A methionine in a loop of this cell wall hydrolase from Ralstonia pickettii sits at one edge of a largely hydrophobic site, with helices and aromatic strand residues nearby. A nanobody aimed at that site was mutated in rounds, each starting from the best design so far, the incumbent. All structures and binding changes were computed, and none was checked by experiment.

Target sequence: MVLTTALLCMALNVYHEGRGEPTAGQVAIALTTMNRARHDSGKVCEVVMAEKQFSWTNRLVARRKDGWEIQHGAMPRDQKAWRKARVIATLALKGMLGDFTRGATHYHAKSVSPAWSKKMPRTFAYGNHVFYRHV

Starting nanobody: QVQLQESGGGLVQPGGSLRLSCAASGFIFEVLDMRWYRQAPGEEREFVAFIGPVEGTTNYADSVKGRFTISRDNGKNTLYLQMNSLKPEDTAVYFCVAIYGRGRESWGQGTQVTVSS

Numbering is sequential along each chain, without antibody conventions. Initially, the nanobody's CDR1 lay against the target's helices, CDR2 reached the aromatic residues Phe100, Phe124 and Tyr126, and CDR3 met that methionine, Met96.

## Round 1: Leucines and an aspartate

The first mutations were I28L, Y100L, G101D and R102L. The binder's Ile28 had rested on the target's Thr23 and Leu91. In CDR3, Tyr100 lay against Met96, Gly101 made a backbone-to-backbone hydrogen bond with it, and Arg102 grazed Lys94 and Gly95.

In the prediction, this set seemed to hurt binding. The variant could not be placed reliably, though losing the aromatic ring over Met96 may have contributed.

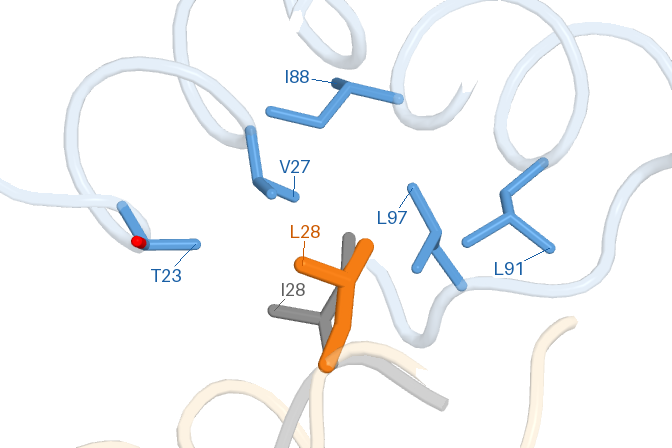
I28L near the target's Thr23 and Leu91, with the old side chain gray, the new one orange and target residues blue. Each close-up shows one of several predicted models, with close polar atoms joined by dashes; the text goes by what most predictions agree on, which may be fewer bonds.

## Round 2: All three loops

Next came F27H, E55G, Y100W and R102M. The binder's Phe27 had nestled against the target's Leu91, Met96 and Leu97, while Glu55 brushed Phe124. Tyr100 and Arg102 sat as before.

With these applied, binding was expected to weaken. No dependable pose emerged, but polar histidine plausibly suited that greasy patch less than phenylalanine.

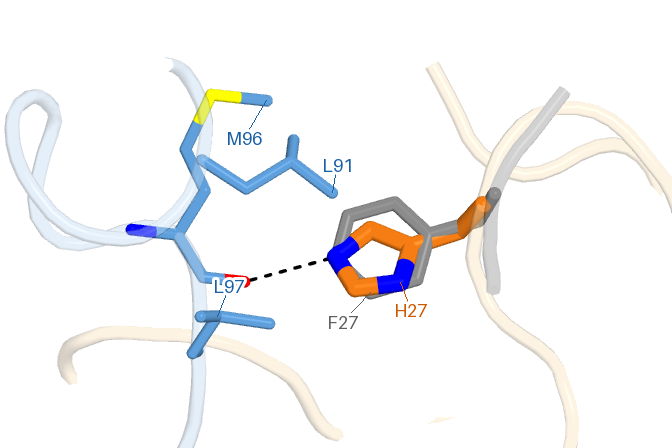
F27H beside the target's Leu91, Met96 and Leu97.

## Round 3: A pair of isoleucines

E30I replaced a glutamate that touched the target's Thr23 and Ala24 and hydrogen-bonded to the Ala24 backbone. V54I enlarged a valine lying among the target's Ala24, Phe100, Phe124 and Tyr126.

The pair made the nanobody a worse predicted binder, with an uncertain pose. Isoleucine's side chain cannot hydrogen-bond, and its extra carbon may also have crowded position 54.

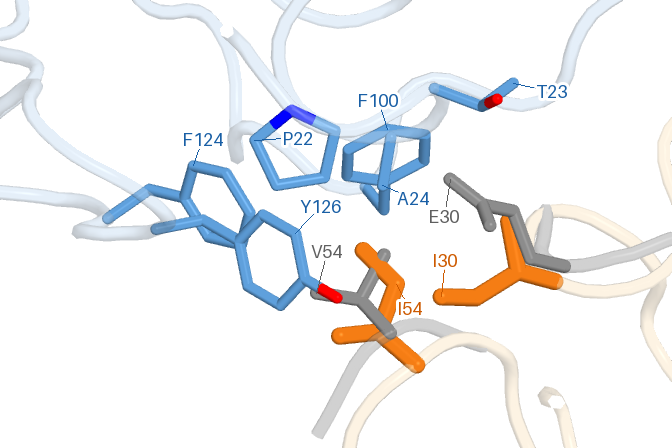
V54I and E30I near the target's Thr23, Ala24, Phe100, Phe124 and Tyr126.

## Round 4: Positions 27 and 104

F27L removed the ring that touched the target's Leu91, Met96 and Leu97. R104Y changed a CDR3 arginine with no consistent contact.

With both included, the binder was predicted to outbind the incumbent, and it took over. Leu27 settled on the target's Lys84 and Val87, while Tyr104 reached Met96. The binder's Glu30 gained a hydrogen bond to Tyr126, and Ile28 left Thr23. Aromatic rings pack well against methionine, so Tyr104 may have filled in as position 27 moved away.

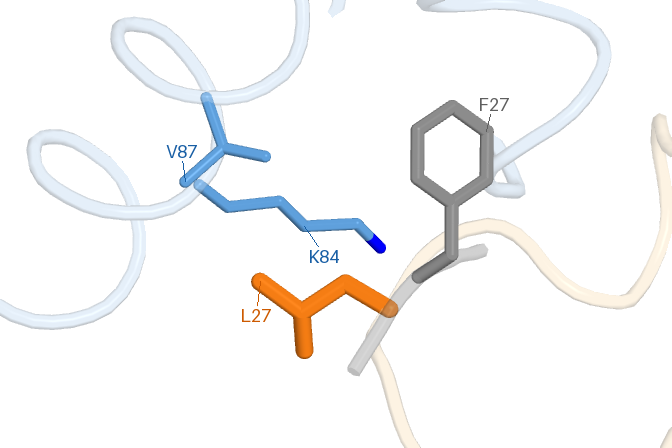
F27L with the target's Lys84 and Val87, the old binder overlaid on the new pose.

## Round 5: Tryptophan and a charge reversal

L27W put a bulky ring where leucine met the target's Lys84 and Val87. E105R reversed a charge that had no regular partner on the target.

The modelled pair seemed to hurt binding badly. The variant's placement was unclear, and the contacts offered no explanation.

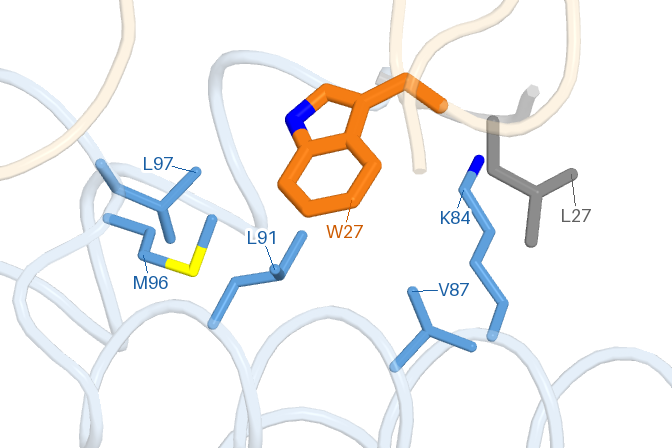
L27W near the target's Lys84, Val87 and Leu91, overlaid on the earlier pose.

## Round 6: A more polar surface

This round combined V54E, Y100L, G101N and R102N. The binder's Val54 sat among the target's aromatic rings, Tyr100 and Gly101 held Met96, and Arg102 now hydrogen-bonded to the Lys94 backbone and touched Gly95.

Once these were applied, predicted binding weakened sharply, leaving no trustworthy pose. Burying glutamate among aromatic rings was probably costly, and asparagine may have been too short to reach Lys94.

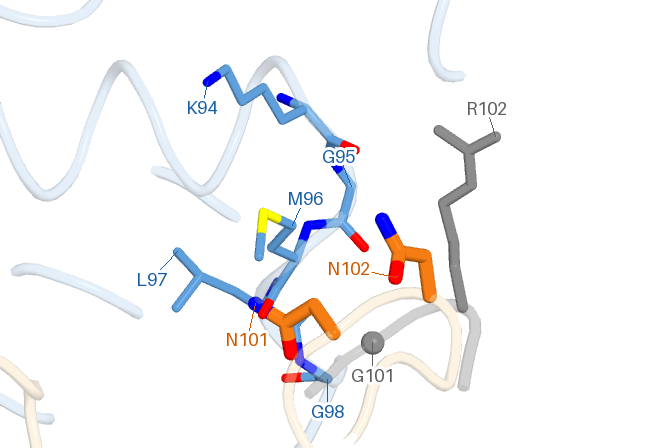
G101N and R102N along the target's Lys94 to Gly98, overlaid on the earlier pose.

## Round 7: Replacing two glycines

L27F restored phenylalanine, now at the spot beside the target's Lys84 and Val87. G52S changed a CDR2 residue with no lasting contact, and G101R added a side chain where the backbone bonded to Met96.

These made the nanobody a better predicted binder and the new incumbent. Arg101 kept the backbone bond and lay along the target's Met96, Leu97 and Gly98, while Phe27 extended its reach to Ile88. Ser52 stayed clear. The binder's Glu55 formed a salt bridge with the target's Arg102, although Glu30 lost Tyr126 and Pro53 left the target's Phe100. The added packing likely helped, since arginine's long stem can cover nonpolar surface.

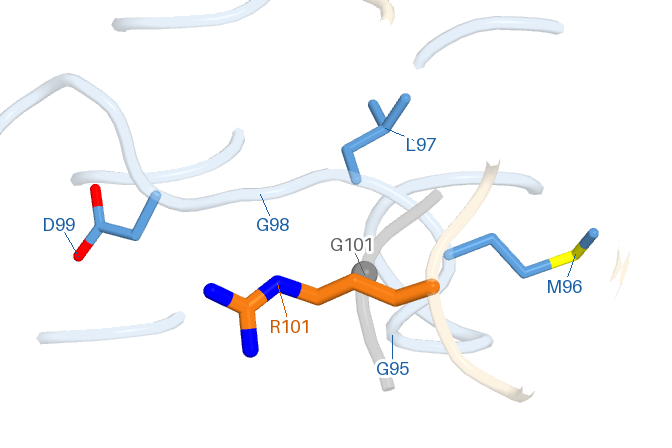
G101R beside the target's Met96, Leu97 and Gly98.

## Round 8: Neighbors in CDR3

Y100V shrank a side chain touching the target's Met96. R101H replaced the arginine stretched along Met96, Leu97 and Gly98.

Carrying both, the binder was expected to fall far short of the incumbent. Its pose was unresolved, but the shorter side chains presumably covered less of the loop.

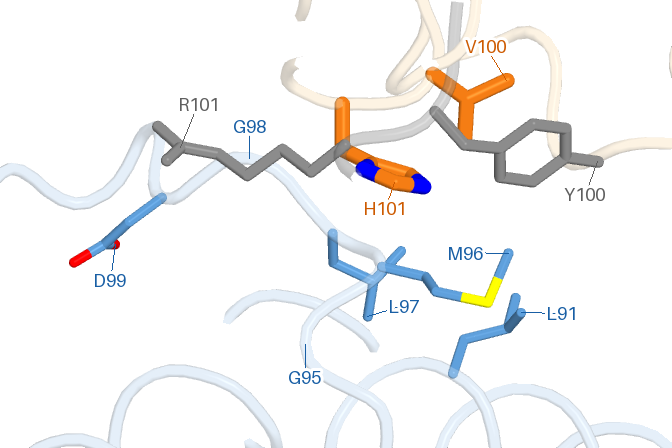
R101H and Y100V near the target's Leu91, Met96, Leu97 and Gly98.

## Round 9: The two tyrosines

E55D, T57S, Y100F and Y104R came together. The binder's Glu55 had paired with the target's Arg102, Thr57 had no stable contact, and both tyrosines touched Met96.

By the calculation, the set seemed very harmful to binding, and no convincing complex formed. Aspartate may have been too short for the salt bridge, and Y104R removed a ring from Met96.

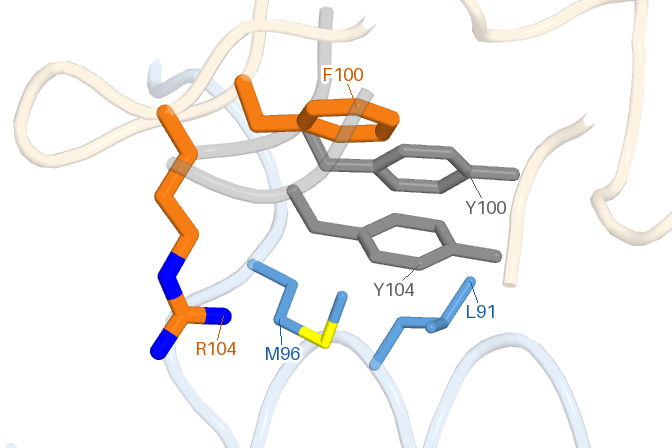
Y100F and Y104R near the target's Leu91 and Met96.

## Round 10: Lysine for arginine

The mutations were L32F, R101K, R102K and Y104L. The binder's Leu32 had only skimmed the target's Leu97. Arg101 lined Met96 through Gly98, Arg102 held Lys94 and Gly95, and Tyr104 touched Met96.

With these in place, binding was predicted to weaken greatly, and the pose was uncertain. Keeping the positive charges was not enough. Arginine's flat, hydrogen-bonding tip may have mattered, as may either of the other changes.

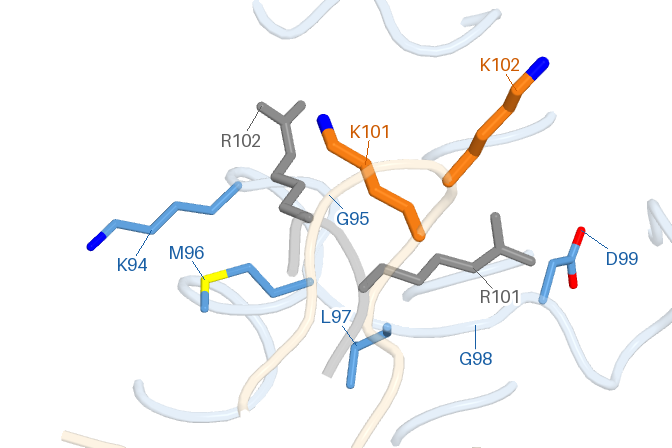
R101K and R102K along the target's Lys94 to Asp99.

## Round 11: Shorter polar side chains

E30N and R102S shortened residues that hydrogen-bonded to the target's backbone at Ala24 and Lys94, respectively. L32M altered the marginal contact with Leu97.

The trio made the nanobody a much poorer predicted binder that could not be positioned with confidence. Both hydrogen bonds may have needed longer side chains.

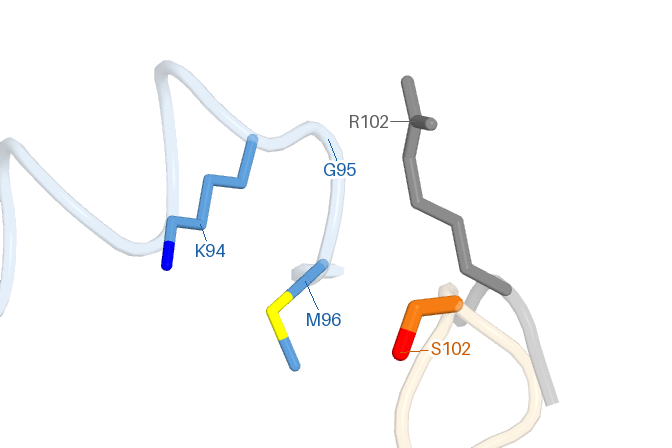
R102S near the target's Lys94, Gly95 and Met96, overlaid on the earlier pose.

## Round 12: CDR1 and CDR3 together

This round tried I28M, E30Q, Y100V and R102Q. The original residues had engaged the target's Leu91, Thr23 and Ala24, Met96, and Lys94 and Gly95, in that order.

With this set, the binder was expected to trail the incumbent by a wide margin. It adopted a different pose: Met28 met the target's Phe124 and Tyr126, Gln30 bonded to the Gly98 backbone and touched Phe100, and Val100's backbone bonded to Tyr126. Gln102 had no steady partner. The new contacts apparently could not replace the old ones.

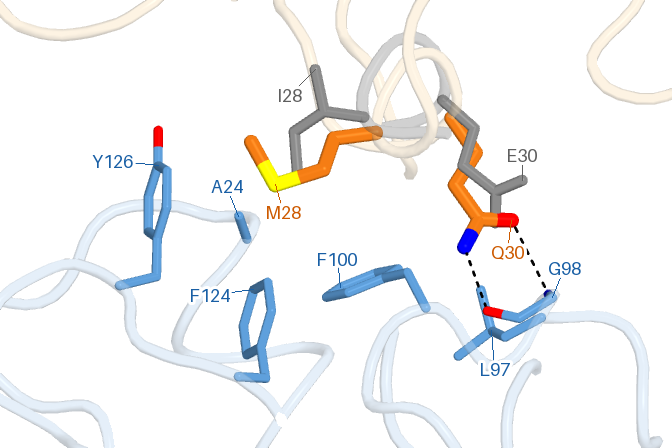
E30Q and I28M with the target's Gly98, Phe100, Phe124 and Tyr126, the old binder overlaid on the new pose.

## Round 13: Redistributing bulk

I28R put a charge against the target's Leu91. Y100W enlarged one ring touching Met96, and Y104G deleted the other.

Computationally, the combination seemed to damage binding severely. No reliable pose emerged, but a charge on nonpolar surface and the missing Tyr104 ring were both plausible causes.

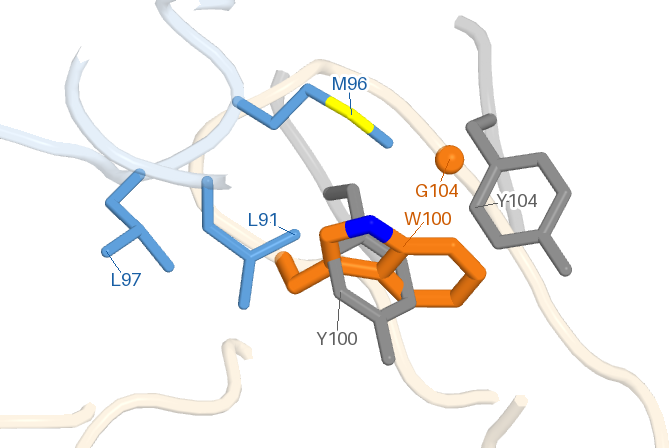
Y100W and Y104G near the target's Leu91, Met96 and Leu97, overlaid on the earlier pose.

## Round 14: Larger rings

F27W and Y100W enlarged the rings lying on the target's Lys84, Val87 and Ile88 and on Met96, respectively. D33A and E105R changed acidic residues with no consistent target contact.

When these were applied, predicted binding strengthened, giving a new incumbent. Trp27 kept its position's contacts and added the target's Thr23, while Trp100 spanned Leu91 and Met96. Ala33 and Arg105 stayed off the interface.

Broader hydrophobic coverage was the likely benefit, but it seemed to depend on context. Trp27 with Arg105 had fared badly in round 5, before Arg101 arrived, and Trp100 had lost in rounds 2 and 13, both without Tyr104.

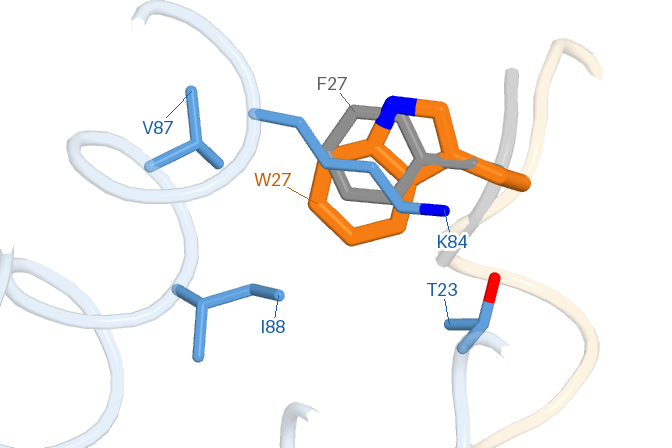
F27W against the target's Thr23, Lys84, Val87 and Ile88.

## Round 15: Trading ring and valine

V54F enlarged the valine among the target's Phe100, Phe124 and Tyr126. W100V removed the binder's ring from Leu91 and Met96.

With both present, the binder was predicted to lag far behind the incumbent, and its placement was unclear. Crowding at 54, lost packing at 100, or both could have been responsible.

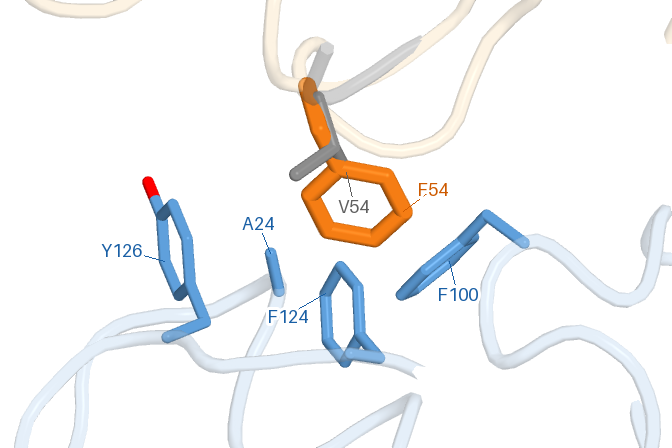
V54F near the target's Phe100, Phe124 and Tyr126, overlaid on the earlier pose.

## What this target wants

The round 14 design finished best, carrying F27W, D33A, G52S, Y100W, G101R, R104Y and E105R. It was predicted to bind far better than the start, with moderate confidence in its interface.

Final nanobody: QVQLQESGGGLVQPGGSLRLSCAASGWIFEVLAMRWYRQAPGEEREFVAFISPVEGTTNYADSVKGRFTISRDNGKNTLYLQMNSLKPEDTAVYFCVAIWRRGYRSWGQGTQVTVSS

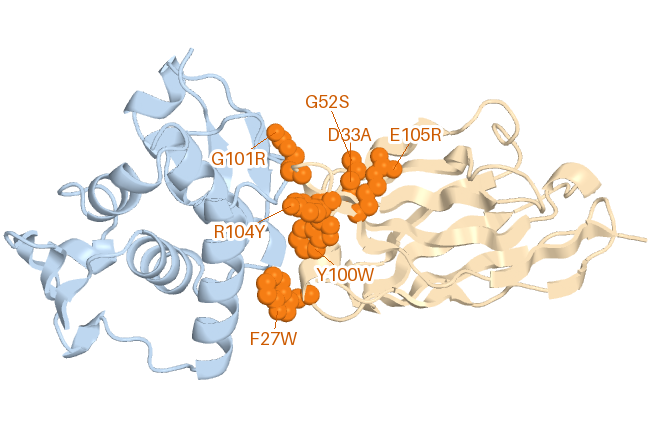
The final complex, with the target pale blue, the binder pale orange and side chains that differ from the start as orange spheres.

Because mutations always came in groups, individual preferences remain inferences. The predictions favor surrounding the target's Met96 with aromatic residues at binder positions 100 and 104 and an arginine at 101 that preserves the backbone hydrogen bond. Along the helices, they favor a large hydrophobic ring at 27, with Ile28 and Val31 supplying smaller nonpolar contacts. A compact valine at 54 suits the target's aromatic cluster.

Long polar side chains complete the modelled interface: Glu30 bonds to the target's Ala24 backbone and, again in the final design, Tyr126. The binder's Arg102 reaches the Lys94 backbone, and Glu55 pairs with the target's Arg102. The predictions argue against shortening these residues, stripping rings from around Met96, putting charge at 28 or 54, or enlarging Val54.